The target is a bacterial fumarylacetoacetase-like C-terminal domain-containing protein.

Target sequence: MLDASRIGVGLDEAYRVQDRVHHRLRADSPTVGFKLGYTSRVMREAMGIDEPNHGPLTESMVVTSGTVVSGLLQPKVEPELAVFLDAQGRVERTVASLEVVDSIWQDYQFTWAHNTADGSSAAFAVLGDTMPEGCSPDSVDITLTSSDGSSSLASGNASGLDLPESLVWLANHPDLPRKLRAGDVILTGGLAKPLDLRADGWIEATFVVGGWTTTVRVERGAD

Starting minibinder sequence: SRRRRRRRLLRRLSRLVSFVAEDIDAEQLFEVIERIRRILEGVRHDPVNLDRLYDQADDIEEILR

Computed backbone of the complex, before any changes:
Amino acid sequence: MLDASRIGVGLDEAYRVQDRVHHRLRADSPTVGFKLGYTSRVMREAMGIDEPNHGPLTESMVVTSGTVVSGLLQPKVEPELAVFLDAQGRVERTVASLEVVDSIWQDYQFTWAHNTADGSSAAFAVLGDTMPEGCSPDSVDITLTSSDGSSSLASGNASGLDLPESLVWLANHPDLPRKLRAGDVILTGGLAKPLDLRADGWIEATFVVGGWTTTVRVERGAD
Amino acid sequence: SRRRRRRRLLRRLSRLVSFVAEDIDAEQLFEVIERIRRILEGVRHDPVNLDRLYDQADDIEEILR
């Protein structure tokens, strides 16, 4: 892992570095979507961050619930709503999901520019079941649990995620490497405090909307 | 064993913080990040080519030295 206090990343170079890394890696795995970071307005204000960021998702990063992942340094897992876009860039369907993040910056000690250069810490998108039509962050309760006994809860969109606003911001972002298109998957931002993904461990989120429920799970192999 | 060598490689990546990097530019930063991510992807393969991935780790350390 790298020491962000010793390695400078300029605001104007962060997306350039991200795009060059992505270009090398996507030679074998096409871009199928994007993830959003820093989507909590409350957290951005507390941290002095002006805007969200984004990172690309390749086909190999997108996996289904129950997948065992590996090749990770210091992974954490966040529960998210993933959206699939239609031909007009609107939400076609919403999916219960987990994001596996894995920062190269030791102990997640980084600036916005460091995180952006590292692809917004993206490692895997874990897709579960399709949520009820019209689902939004405001309507979902989440329980995130770990095999290590830790847990995290979310209710009532406490993070302040504005999904329509976030999608418009992404679609119009000057450093987006291509236009959004039909079938793109967008991880729309963490809804609860992340948990550590232990070696030989698992993390599971239960999403509840009214009387409807679903669970999405990721496991980690041995190191 | 292959498992032991794989663990050693990942531990080596976790210890890069011990290197004193001065005046690395955006090109060098890109080369470091790309190699870290390539190693992490590469250890997922079966069969894994650990010698090639160790060479990538050597390149990272040379840049950071």

All the structures here are computed rather than measured, as is every judgment that a mutation raises, lowers or preserves binding.

Do the binder mutations L16E, F30I, I33L and E34R, made together, do anything to binding? Yes, they are predicted to weaken it greatly. In the starting design, L16 in the first helix rests against target L2. In the second helix, F30 covers target R20, V21 and R24, I33 sits against target V21, I104 and A117, and E34 forms a salt bridge with target R24. The mutant cannot be placed reliably on the target. A charge beside a leucine and an arginine facing another arginine are both plausible causes, but neither is tested alone. The start remains the working design.

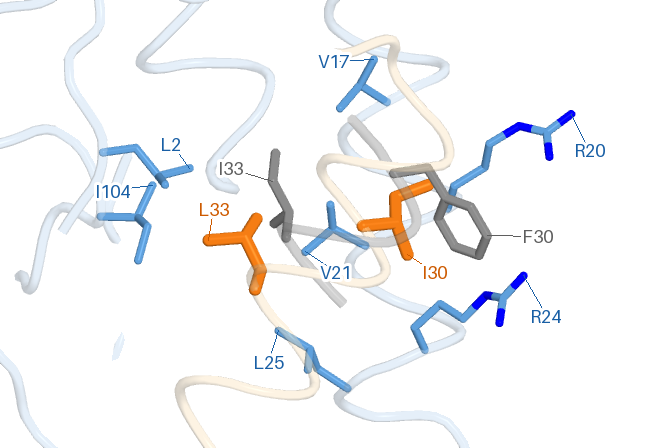
F30I and I33L near target R20, V21, R24 and I104, with old side chains gray, new ones orange and target residues blue. Each close-up shows one of several predicted models, with close polar atoms joined by dashes; only those that persist from model to model count as bonds in the text.

Is the V48A mutant predicted to bind more strongly? No, it appears to bind more weakly, and we keep valine. Neither side chain at this binder loop position has a lasting contact with the target. Elsewhere, binder R7 loses its hydrogen bond to the backbone of target D223, and binder L40 and R44 loosen their hold on target G71 and S70. The effect may be indirect, since local contacts do not explain it.

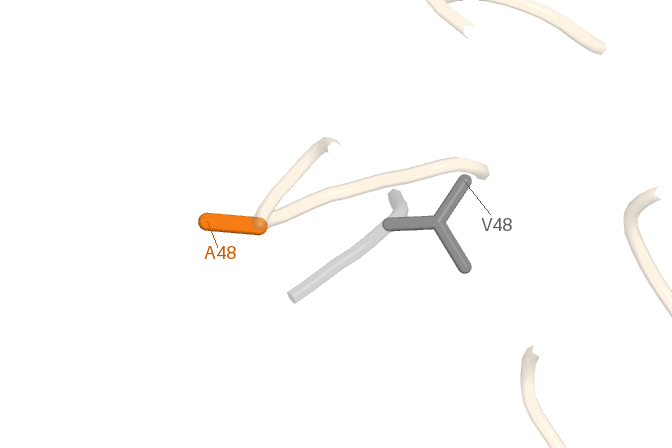
V48A, with no target residue near enough to be drawn.

Is I33M a neutral change for binding? Yes, it is predicted to be neutral. Methionine keeps the contacts with target I104 and A117, gives up target V21, and reaches target V17 and D118. This largely nonpolar patch seems to accept a flexible hydrophobic side chain as readily as a branched one. With nothing gained, isoleucine stays.

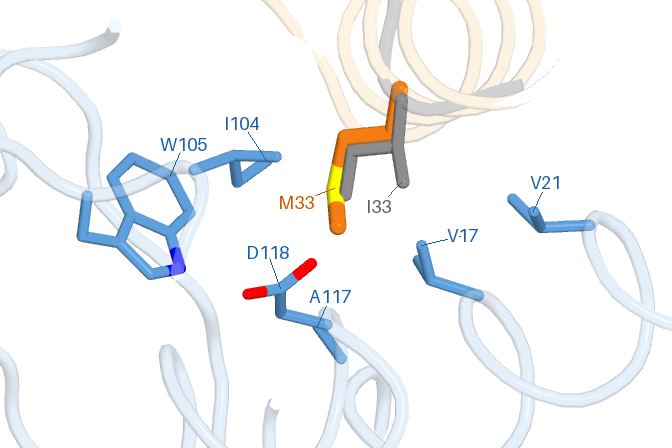
I33M among target V17, V21, I104, A117 and D118.

Does the mutant with R6Y, L16Y, A21H and I24L bind more tightly than the working design? No, far less tightly in the prediction, so it is dropped. Binder R6 loses its hydrogen bond to the backbone of target A222, and Y16 does not take over leucine's contact with target L2. In the binder's first loop, A21 and I24 lay against target I7, but H21 finds no steady partner and L24 only grazes it. The binder shifts, and its L13 and S14 lose backbone hydrogen bonds to target M1. The bulkier side chains may fit poorly, though we cannot single one out.

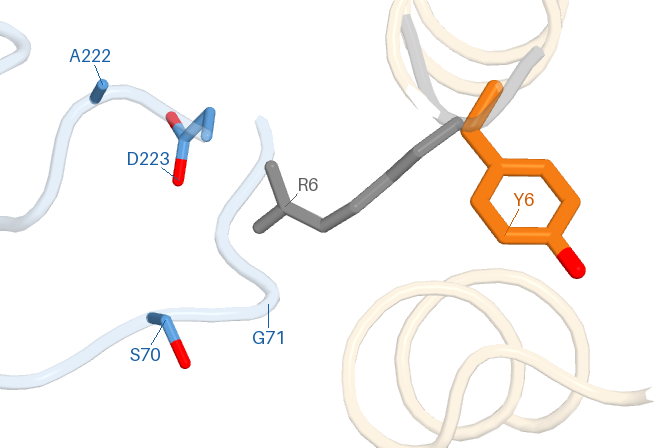
R6Y beside target S70, G71, A222 and D223.

What is your verdict on R44G: a help, a hindrance, or neither? A predicted hindrance, and arginine stays. From the second helix, R44 lies along target S70, G71 and F124 and hydrogen-bonds to the backbone of S70 and G71. Glycine only brushes S70. Losing the long side chain probably uncovers this edge of the site, and glycine may also make the helix less stable.

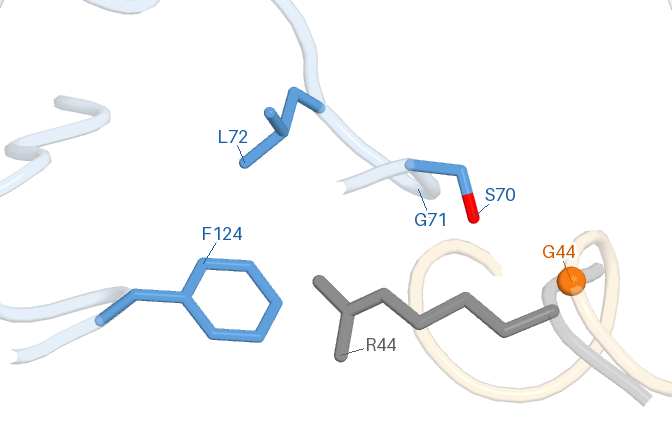
R44G next to target S70, G71 and F124.

Does E27K do anything to binding? Not really, it is predicted to be neutral. E27, early in the second helix, forms a salt bridge with target R20, whereas lysine makes no lasting contact. You might expect a charge reversal to hurt, but exposed salt bridges often contribute little, and lysine can turn toward water. The working design keeps E27.

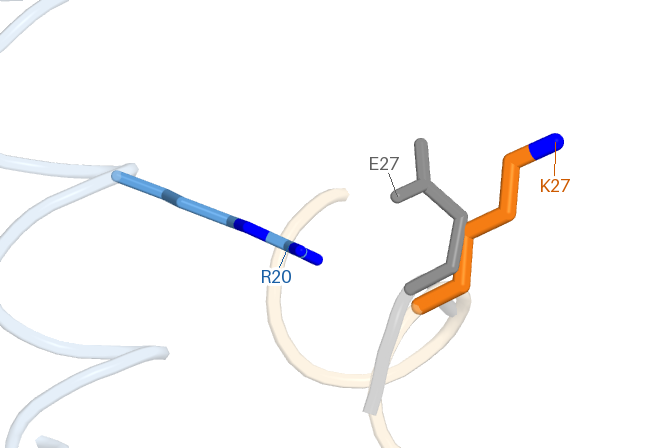
E27K near target R20.

Is the L40R mutant predicted to bind more strongly? Yes, it appears to. In the second helix, leucine lies against target G71, L72 and L73. Arginine keeps G71 and L73 and extends to target D102, making a salt bridge with it and a hydrogen bond to its backbone. The likely lesson is that arginine's carbon stem can stand in for leucine while its charged tip reaches a nearby acid. Binder L10 also settles against target G71 and L73, although binder R44 loses its hydrogen bond to target S70. L40R enters the working design.

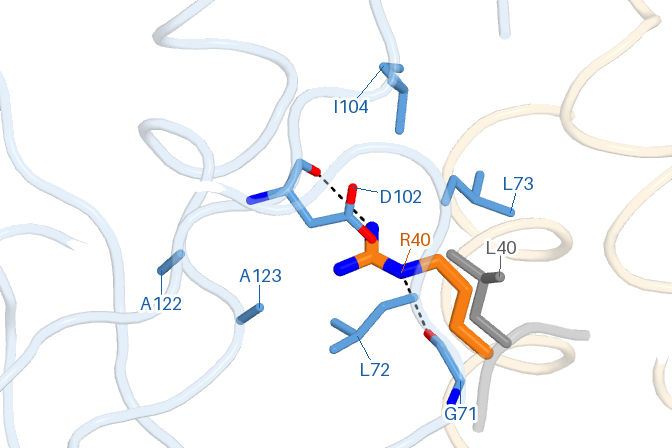
L40R with target G71, L72, L73 and D102.

Is the combination of L10F, R15W, E27Y and F30D neutral for binding? No, it is predicted to be severely detrimental, and we discard it. Before the change, binder L10 touches target G71, L73 and D223, binder R15 skims target M1, and binder E27 and F30 both meet target R20. Afterward, no dependable binding arrangement emerges. The new aromatic rings may crowd the interface, or the short aspartate may cover target V21 poorly, but these remain guesses.

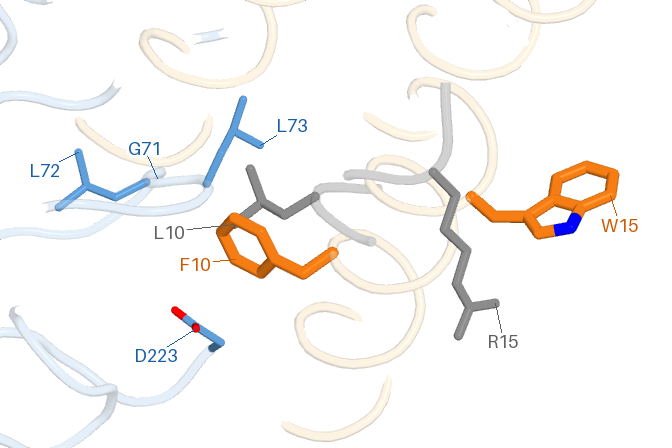
L10F and R15W, with target G71, L72, L73 and D223.

Does the mutant with A21L, E27Q, R37E and R44E bind more tightly than the working design? No, it is modelled as binding much less tightly, and none of these is kept. R37, in the second helix, forms a salt bridge with target D118 and hydrogen-bonds to the backbone of target D118 and A122. E37 loses these and sets a negative charge near D118, which makes it the leading suspect, though an unproven one. The others look milder: Q27 hydrogen-bonds to target R20, E44 does so to target S70 and G71, and L21 is as marginal as the alanine was.

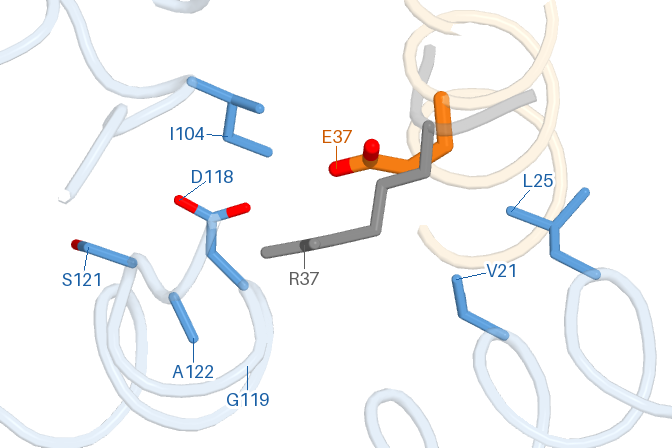
R37E near target L25, D118 and A122.

How would you judge S14R, R15N, V17D and V20Q together: help, hindrance, or neither? A help, according to the prediction. In the first helix, S14 offered only a backbone hydrogen bond to target M1. R14 keeps it, lies against target M1 and L73, hydrogen-bonds to the backbone of target L72 and L73, and forms a salt bridge with target D223, despite the like charge of target R220 nearby. N15, like the arginine before it, hardly meets the target.

D17 gives up valine's contacts with target D3 and Q106 but gains a hydrogen bond to target R6 involving the backbone. In the following loop, valine at 20 only grazed target R6, while Q20 nestles against target L2, D3 and R6 and hydrogen-bonds to D3 and R6. Longer polar side chains at 14 and 20 seem well suited to this exposed backbone, but the credit belongs to the set, and all four mutations join the working design.

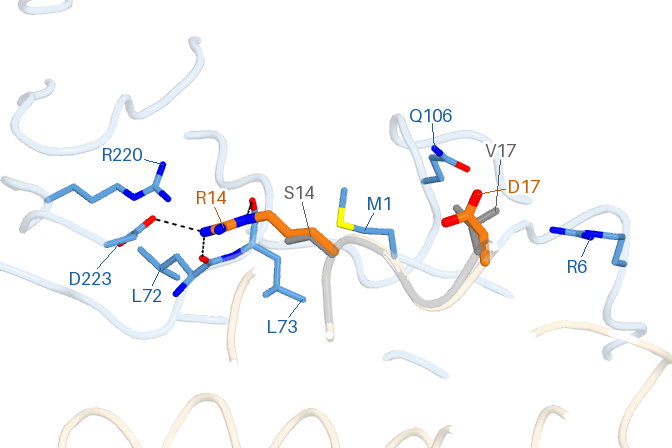
S14R and V17D with target M1, R6, L72, L73 and D223.

Does L10M do anything to binding? Not really, the prediction is about the same. Leucine in the first helix touches target G71, and methionine adds target L72. Meanwhile binder R40 trades its hydrogen bond to the backbone of target D102 for one to target G71. Either hydrophobic side chain seems adequate here, and leucine stays.

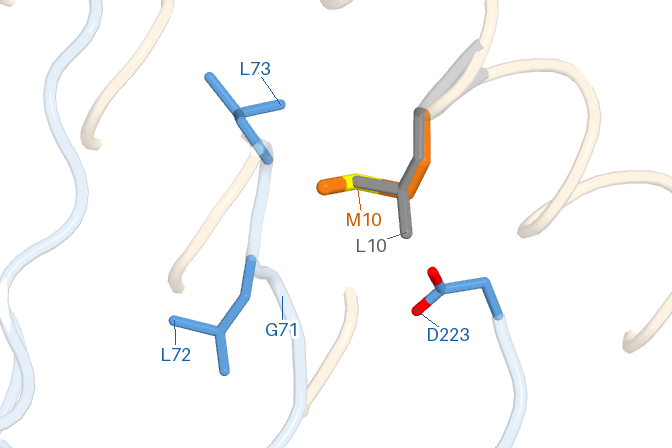
L10M beside target G71, L72 and L73.

Is the mutant with L16T, Q20E, L29E and I33G predicted to bind more strongly? No, it appears far weaker, with no trustworthy placement on the target, and we set it aside. The mutations remove hydrophobic side chains from three spots: L16 against target L2, L29 against target I7 and W105, and I33 against target V21, I104 and A117. Q20E also puts an acid where glutamine met target D3. Lost nonpolar contact and charge repulsion could both contribute.

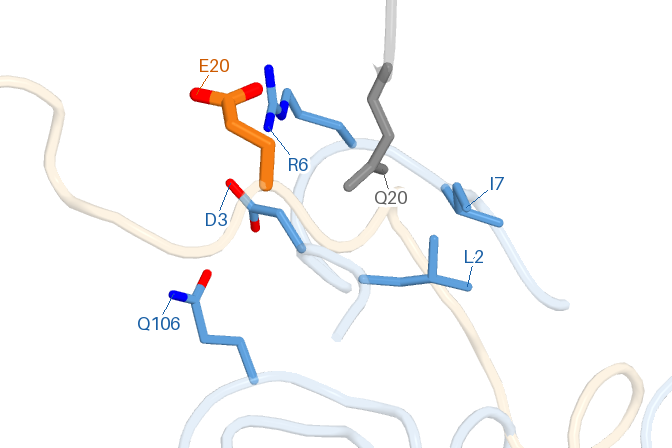
Q20E laid onto the earlier design's pose, near target L2, D3 and R6.

Are R7D, R14I, E34N and R40W, taken together, neutral? No, they are predicted to be highly detrimental, so the working design stands. I14 retains only the backbone bond to target M1. W40 reaches target L72, A123 and F124 and still hydrogen-bonds to target D102, but cannot form a salt bridge. N34 loses the salt bridge to target R24, and D7 scarcely reaches target D223, which R7 lay against. The combined loss of charge pairing is a reasonable explanation, although we cannot divide the blame.

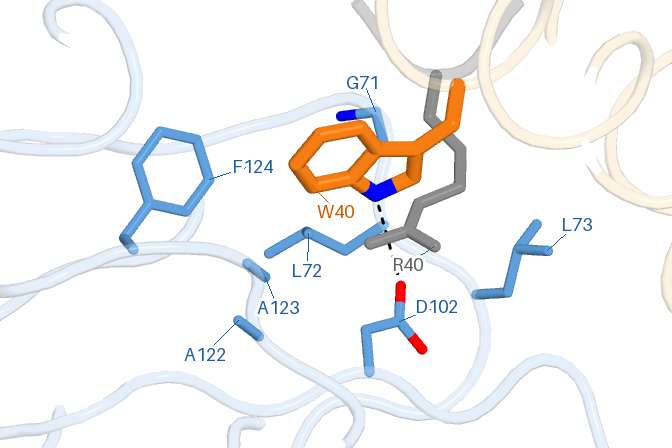
R40W among target G71, L72, D102, A123 and F124.

Does the mutant with R7Y, L16D, R38T and R44H bind more tightly than the working design? No, its computed binding is far weaker, and it is not carried forward. Y7 still touches target D223, and H44 hydrogen-bonds to target S70 while losing target F124. In the second helix, T38 gives up arginine's salt bridge with target D28 and its hydrogen bond to the backbone of target R24. D16 abandons target L2, and the neighboring binder residues D17 and Q20 lose contacts with target M1 and L2. The grip on the start of the target chain may be what fails.

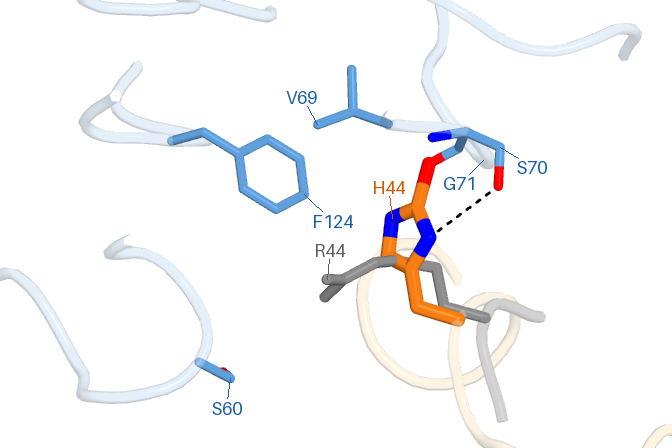
R44H near target S70, G71 and F124.

Would you call F30E a help, a hindrance, or neither? Neither, by the prediction, and phenylalanine stays. Glutamate still lies against target R20 and V21, adds target V17, and forms a salt bridge with target R24, while binder E27 loses its bridge to target R20. Charge pairing apparently makes up for the ring. So the earlier mutants containing F30I or F30D do not show that this position must be aromatic.

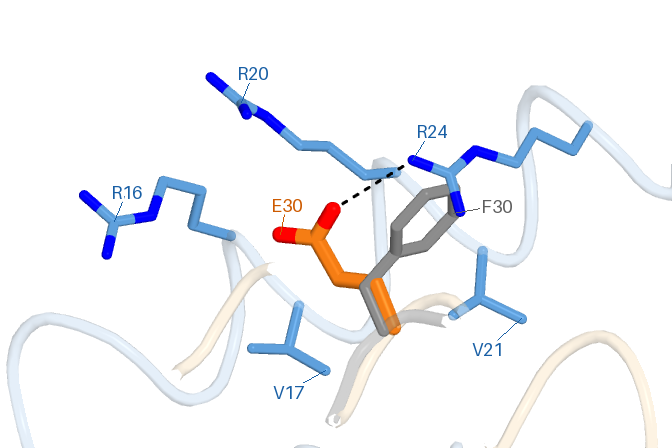
F30E with target V17, R20, V21 and R24.

Does R38Y do anything to binding? Not really, it is predicted to be neutral, and arginine is retained. Tyrosine loses the salt bridge to target D28 and the hydrogen bond to the backbone of target R24, and only brushes target L25. Those contacts therefore seem dispensable, which also suggests that R38T was not the main trouble in its mutant.

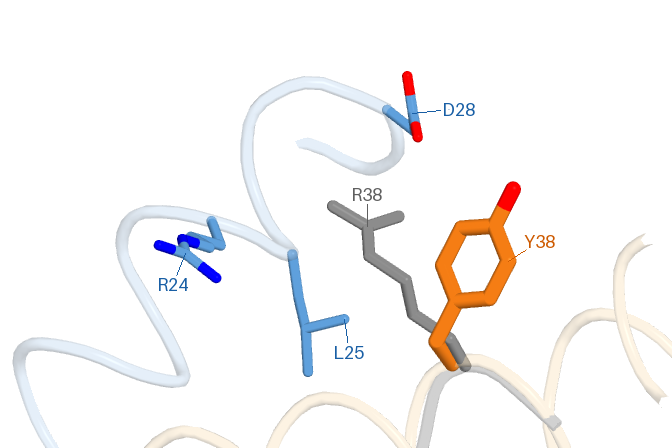
R38Y beside target R24, L25 and D28.

The best design overall is the start plus S14R, R15N, V17D, V20Q and L40R, and it has a confidently predicted interface.

Final sequence: SRRRRRRRLLRRLRNLDSFQAEDIDAEQLFEVIERIRRIREGVRHDPVNLDRLYDQADDIEEILR

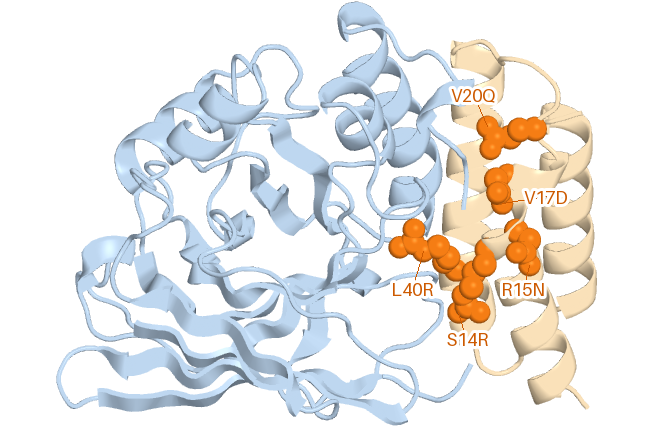
The whole final complex, with the target pale blue, the binder pale orange and side chains that differ from the start as orange spheres.

So what does this target want from a binder? The predictions favor arginine at binder position 40, reaching target D102, and arginine over glycine at 44, along target S70 and F124. These have the most direct support. They also favor the set containing R14, near target L73 and D223, with D17 and Q20 along the start of the target chain. R37 opposite target D118 looks worth keeping, as do hydrophobic side chains at 16 against target L2, at 29 against target I7 and W105, and at 33 against target I104, though the evidence for needing these comes from combined mutations.

There is room for methionine at binder positions 10 and 33, lysine at 27, glutamate at 30 and tyrosine at 38, each tested separately. The predictions argue against facing target D118 or R24 with a like charge, stripping side chains from the nonpolar patches, and replacing L16, which changed only in mutants that fared far worse. They also favor keeping binder V48 over alanine, a reminder that a residue need not touch the target to matter.